A binder for this flavodoxin faced a mixed chemical problem. The site was made largely of loops, where exposed aromatic rings lay among acidic side chains and backbone groups. Covering the rings could shield them from water, but any polar group covered along with them would need a new partner.

The target sequence was: MAHVAIFVGSMYGNAEGLAEKIRSVLVAAGHEANVYSSATLADLTTASTALFVSSTTGQGDIPDNLQPLFLQMQSQFPMMTGKLCGVIALGDSSYGDTYCGAGRQIDTLLQELNATLPVKRLDVDACEYFEPWEAAETWVADWITHLE

The starting design, a helical minibinder of 94 residues, was: QSLYEKFLKFFRSQPELKNYSEKRKEETAEEIAEAFLKNLDEERIKEILSGDYNAPIKEVVMEIAKRLPMSSKVKVKLYKLIKDFLKERLAERQ

Computed backbone of the complex, before any changes:
Amino acid sequence: MAHVAIFVGSMYGNAEGLAEKIRSVLVAAGHEANVYSSATLADLTTASTALFVSSTTGQGDIPDNLQPLFLQMQSQFPMMTGKLCGVIALGDSSYGDTYCGAGRQIDTLLQELNATLPVKRLDVDACEYFEPWEAAETWVADWITHLE
Amino acid sequence: QSLYEKFLKFFRSQPELKNYSEKRKEETAEEIAEAFLKNLDEERIKEILSGDYNAPIKEVVMEIAKRLPMSSKVKVKLYKLIKDFLKERLAERQ
């Protein structure tokens, strides 16, 4: 049994919907899972497993509700050796070079913190998938196989 | 071209939506366009377009899909139509 912290970043609550679906799937698989919309660094460091679900704002920016956690991760630089993590980015490929920029930044920082990322970051494109779960379902199933 | 006219043209062009009545298509286009355009000023448009996962646009698509059930592929096309409309409207105000 893993204790999964799901950290969401979104401007309009759009990542929360996917995160709640993933939470229900994790619980059905025998894990504990909590969704954080306004997390502290302690919420990250005390979790056994962390999943980031984030859209992107502005020019590739991390949404305001996730940005405090991201900035604390950058400044405090908590080493995450042995902590299993994952990243799901929600985006729109018509934005070009800034597409899924928040997810890319989170993914890069987690690697710098030495986290374990057993499945490569998923980028969900609104231009291909109207329902993000359609794109995420297979990825989540794969990611779960790596939990405890 | 008004948002009502864009919606109606779109509904008529989609093979999946061919069997819905003209009255249903017209009522859907009118009601949803009116609701979406209410309070849609330049600042709101900029706010909607500032994220690269446009949840407010997807909400409009879902309201349409409640009235005219459609596949995920058609929903994506409708999402793009609404996004393009907002971009056009913002450009006209500059």

All structures were computed, so every effect on binding is a prediction rather than a measurement. Each candidate was made by mutating the running best, initially the starting design.

## Candidate 1: position 75

With Lys75 to Pro in its fifth helix, the binder's predicted hold on the target loosened. Proline still touched the target's Phe130, as lysine had, but binder Ser72 lost its hydrogen bond to target Glu134. Proline cannot donate a backbone hydrogen bond, so it may have disturbed the helix.

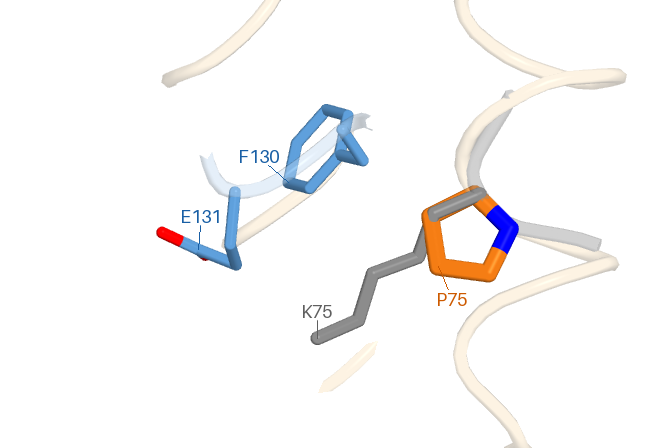
Binder Lys75 to Pro near target Phe130 and Glu131, with the old side chain gray, the new one orange and target residues blue. Here and below, any dashes link polar atoms that lie close in one sampled model; the description keeps to bonds found in a majority of the models.

## Candidate 2: positions 52 and 87

Carrying Asp52 to Asn and Lys87 to Thr, the binder was expected to bind less readily. From a loop, Asp52 had hydrogen-bonded to the backbone of the target's Thr56, Asp92 and Cys100; asparagine kept only the Thr56 link. Thr87, in the fifth helix, lost lysine's faint contact with target Ser94. Either mutation could have been responsible.

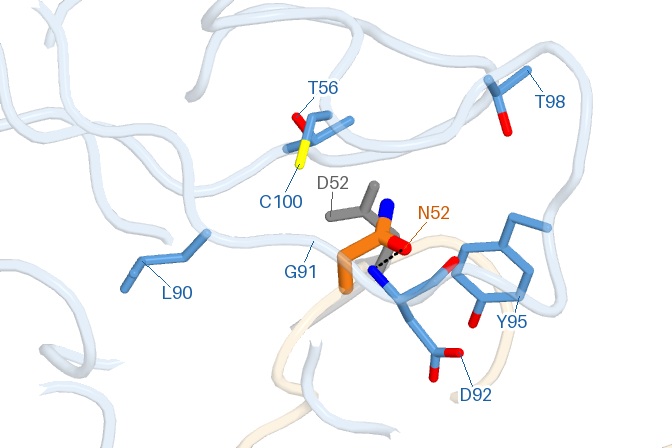
Binder Asp52 to Asn among target residues including Thr56, Asp92 and Cys100.

## Candidate 3: positions 52 and 79

The variant combining Asp52 to Glu and Tyr79 to Glu was predicted to bind less tightly than the running best. Glu52 preserved much of the loop's bonding and also reached target Tyr99. In the fifth helix, Tyr79 had rested against the target's Ala126 and Asp92 and hydrogen-bonded to the latter, whereas Glu79 only grazed the surface. Placing an acid near Asp92 was a plausible cost, though it was not tested alone.

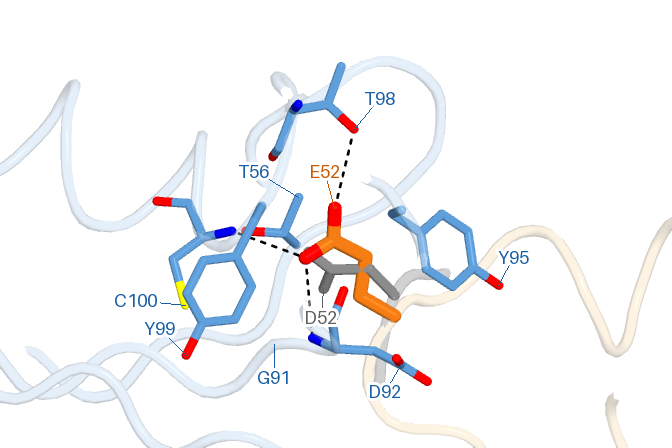
Binder Asp52 to Glu near target Thr56, Asp92, Tyr99 and Cys100.

## Candidate 4: position 58

Once Lys58 to Leu was present, the modelled hold weakened greatly. This fourth-helix lysine had lain against the target's Ala126 and Phe130 while hydrogen-bonding to the Phe130 backbone. The mutant could not be placed reliably on the target. Leucine offers carbon surface but no side-chain donor, suggesting that lysine's polar tip mattered.

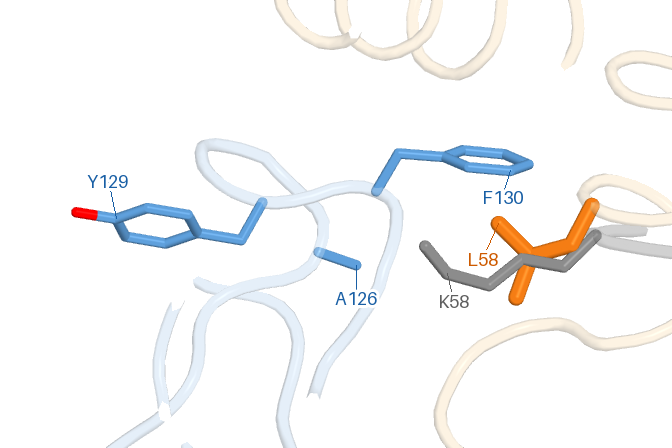
Binder Lys58 to Leu beside target Ala126, Tyr129 and Phe130.

## Candidate 5: positions 55 and 79

Given Ala55 to Leu and Tyr79 to His, the binder was predicted to engage less readily. Ala55, in the fourth helix, had sat against the target's Tyr12 and Asn14. Leucine might have crowded them, and histidine might have fallen short of Tyr79's bond to target Asp92, but the modelled complex was too uncertain to tell.

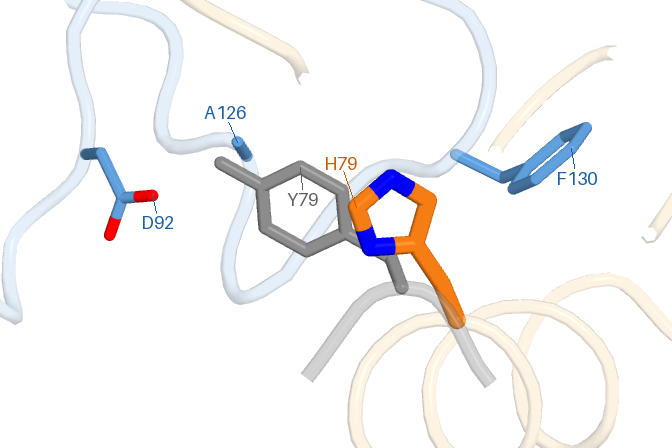
Binder Tyr79 to His near target Asp92, Ala126 and Phe130.

## Candidate 6: positions 75 and 83

The Lys75 to Pro and Lys83 to Arg variant had weaker computed binding than the running best. Arg83, in the fifth helix, retained lysine's salt bridge to target Asp92 and hydrogen bond to target Ser94. Binder Ser72 again let go of target Glu134, and binder Lys58 lost its bond to the target's Phe130 backbone. Since the proline had been unfavorable alone, this said little about arginine.

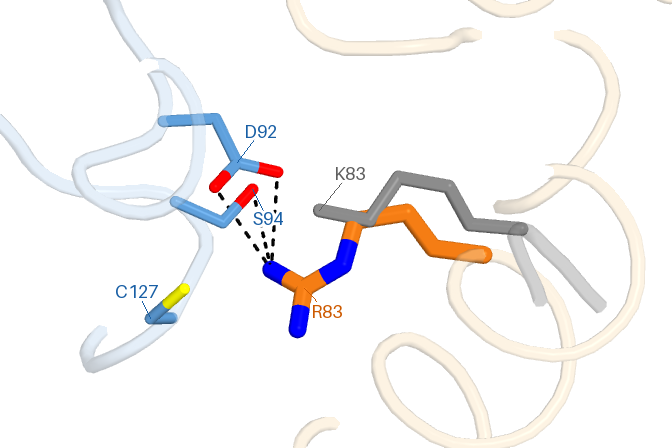
Binder Lys83 to Arg near target Asp92, Ser94 and Cys127.

## Candidate 7: position 53

With Tyr53 to Ser, the predicted grip slackened. This loop tyrosine had spanned the target's Asn14, Leu90, Gly91 and Ala126. Serine touched only target Tyr12, with which binder Ala55 and Pro56 lost contact. The large ring probably both filled space and positioned its neighbors.

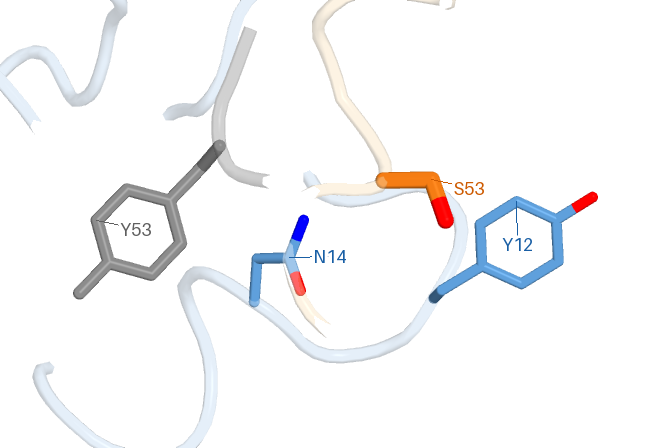
Binder Tyr53 to Ser near target Tyr12 and Asn14, with the old binder laid onto the new pose.

## Candidate 8: position 62

Bearing Met62 to Val in its fourth helix, the binder was expected to bind about as before. Both side chains leaned on the target's Phe130, so a smaller nonpolar group apparently served that purpose. The mutation was not kept.

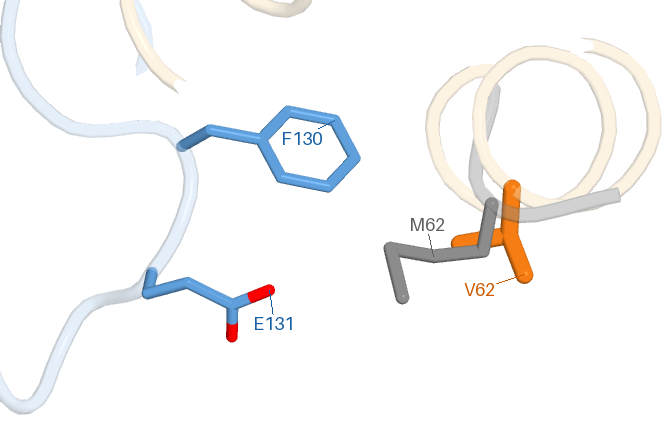
Binder Met62 to Val beside target Phe130 and Glu131.

## Candidate 9: position 83

The Lys83 to Phe variant was predicted to bind far less tightly than the running best. No dependable arrangement of the complex emerged. A phenyl ring could supply neither lysine's salt bridge to target Asp92 nor its hydrogen bond to target Ser94, which likely explained the drop.

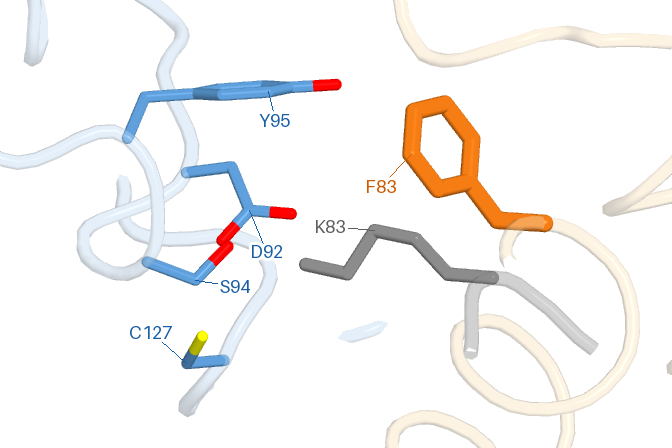
Binder Lys83 to Phe near target Asp92, Ser94, Tyr95 and Cys127.

## Candidate 10: position 62

With Met62 to Arg in place, the modelled hold tightened, and this became the running best. Arginine maintained the contact with target Phe130 and added a salt bridge to target Glu131. Its long stem and charged tip seemed to suit a ring beside an acid, where methionine and valine could serve only the ring.

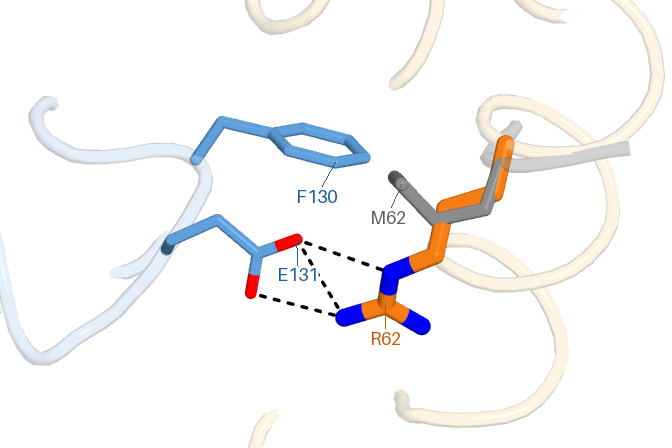
Binder Met62 to Arg beside target Phe130 and Glu131.

## Candidate 11: positions 55 and 83

After Ala55 to Asp and Lys83 to Arg, the binder was expected to bind more readily, and both mutations were carried forward. Ala55 had touched target Tyr12 in the running best; aspartate met target Asn14 instead. Arg83 preserved the bonds to the target's Asp92 and Ser94, while binder Asp52 shifted from the target's Ser10 and Met11 toward Thr56 and Gly91. Neither mutation was tested alone, so the credit could not be divided.

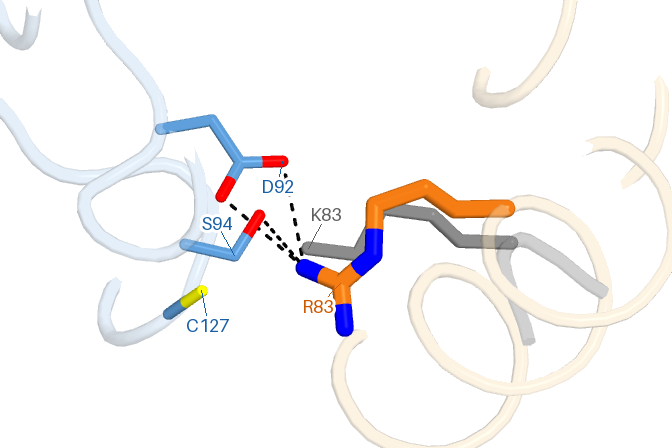
Binder Lys83 to Arg near target Asp92, Ser94 and Cys127.

## Candidate 12: position 87

The Lys87 to Arg variant was computed to bind more tightly than the running best, and replaced it. Lys87 had by now formed a hydrogen bond to target Ser94, which arginine retained, and binder Asp55 gained one to the target's Asn14 backbone. Arginine's broader donor group may have fitted better, though its own contacts did not explain the gain.

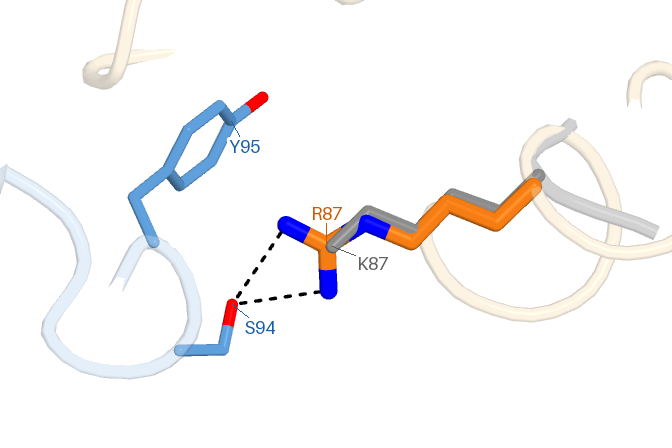
Binder Lys87 to Arg near target Ser94 and Tyr95.

## Candidate 13: positions 47 and 75

With Glu47 to Asp and Lys75 to Thr, the predicted hold loosened. In the third helix, Glu47 had bonded to target Tyr12 through its backbone, and Asp47 also hydrogen-bonded to that residue. Thr75 still touched target Phe130. The contacts left the decline unexplained, although both new residues generally favor helices less than those they replaced.

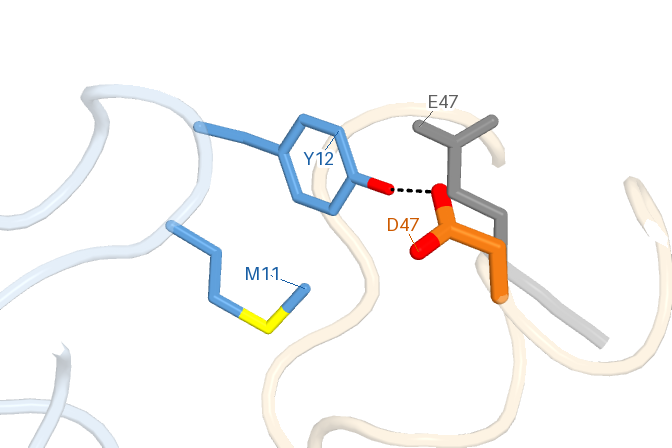
Binder Glu47 to Asp near target Met11 and Tyr12.

## Candidate 14: position 87

Carrying Arg87 to Leu, the binder was expected to bind much less readily. The hydrogen bond to target Ser94 vanished, and leucine found no lasting contact in its place. Together with the lysine and threonine variants, this suggested that the position favored a long hydrogen-bond donor.

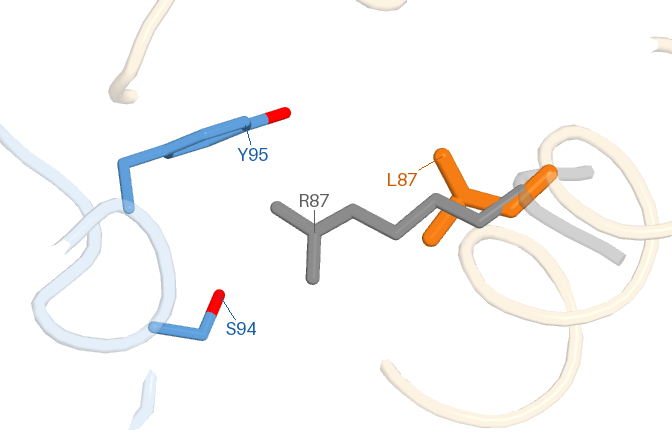
Binder Arg87 to Leu near target Ser94 and Tyr95.

## Candidate 15: position 52

The Asp52 to Pro variant was predicted to bind about as tightly as the running best, and was not kept. Proline gave up the bonds to the target's Thr56, Asp92 and Cys100, settling against its Ser10 and Thr57 instead. The loop apparently had another workable arrangement, which cautioned against blaming position 52 for the outcomes of candidates 2 and 3.

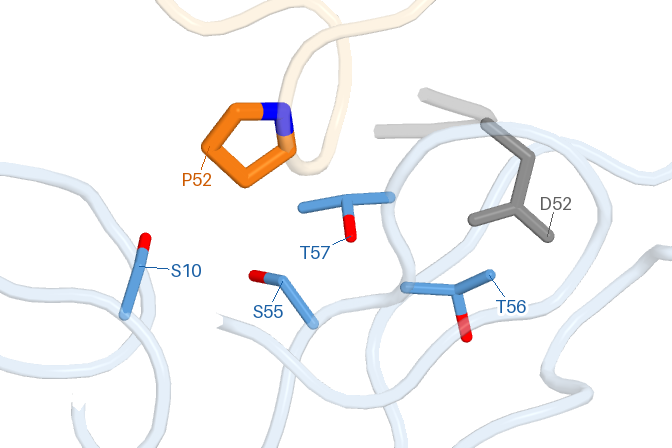
Binder Asp52 to Pro near target Ser10, Ser55, Thr56 and Thr57, with the old binder laid onto the new pose.

## Candidate 16: position 74

With Val74 to Ala in the fifth helix, the modelled hold stayed about level. Neither residue made steady contact with the target, although binder Asp55 lost its bond to the target's Asn14 backbone. The running best stood.

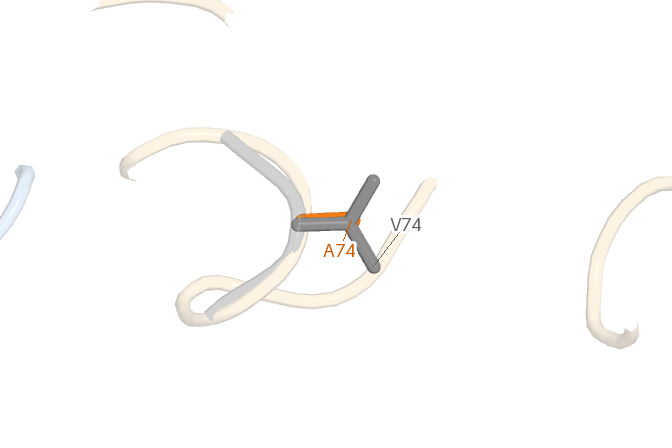
Binder Val74 to Ala, with no target residue close enough to draw.

## Candidate 17: positions 6 and 21

Given Lys6 to Val and Ser21 to Asp, the binder was expected to bind much as before. These positions, in the first helix and a loop respectively, lay off the interface before and after mutation. Neither mutation was carried forward.

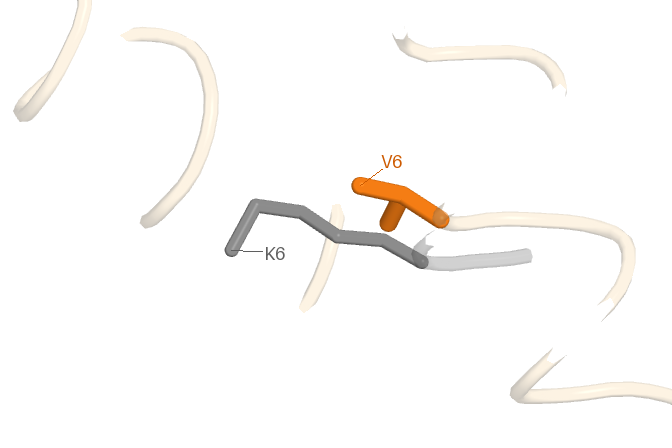
Binder Lys6 to Val, with no target residue close enough to draw.

## What the predictions favored

Candidate 12 was the best overall, combining Ala55 to Asp, Met62 to Arg, Lys83 to Arg and Lys87 to Arg. Its interface was modelled with confidence, and its predicted binding was far stronger than the starting design's.

Its sequence was: QSLYEKFLKFFRSQPELKNYSEKRKEETAEEIAEAFLKNLDEERIKEILSGDYNDPIKEVVREIAKRLPMSSKVKVKLYKLIRDFLRERLAERQ

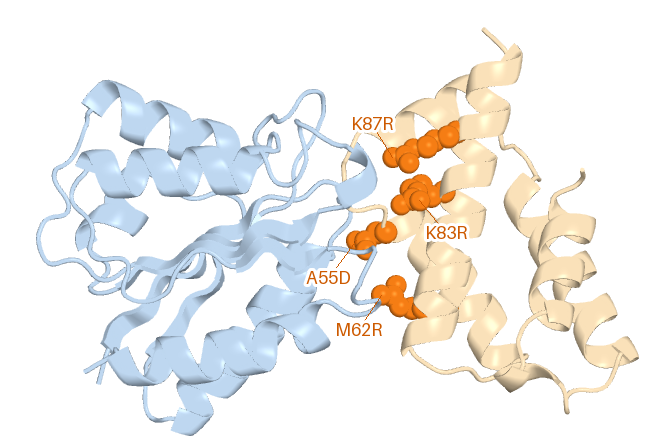
The final complex, with the target pale blue, the binder pale orange and side chains that differ from the start as orange spheres.

The predictions favored long, positively charged binder side chains: Lys58 at the target's Phe130 backbone, Arg62 across Phe130 and Glu131, Arg83 at Asp92 and Ser94, and Arg87 at Ser94. They also favored a large ring at binder position 53, against target Leu90 and Gly91. With less certainty, because they were changed only in pairs, they supported binder Tyr79 as a donor to target Asp92 and binder Asp55 as a small polar partner for the target's Gly13 and Asn14. Binder position 52 tolerated proline despite aspartate's many bonds.

The changes to avoid, on these predictions, were proline at helical position 75, shrinking Tyr53 to serine and, above all, nonpolar side chains at binder positions 58, 83 and 87.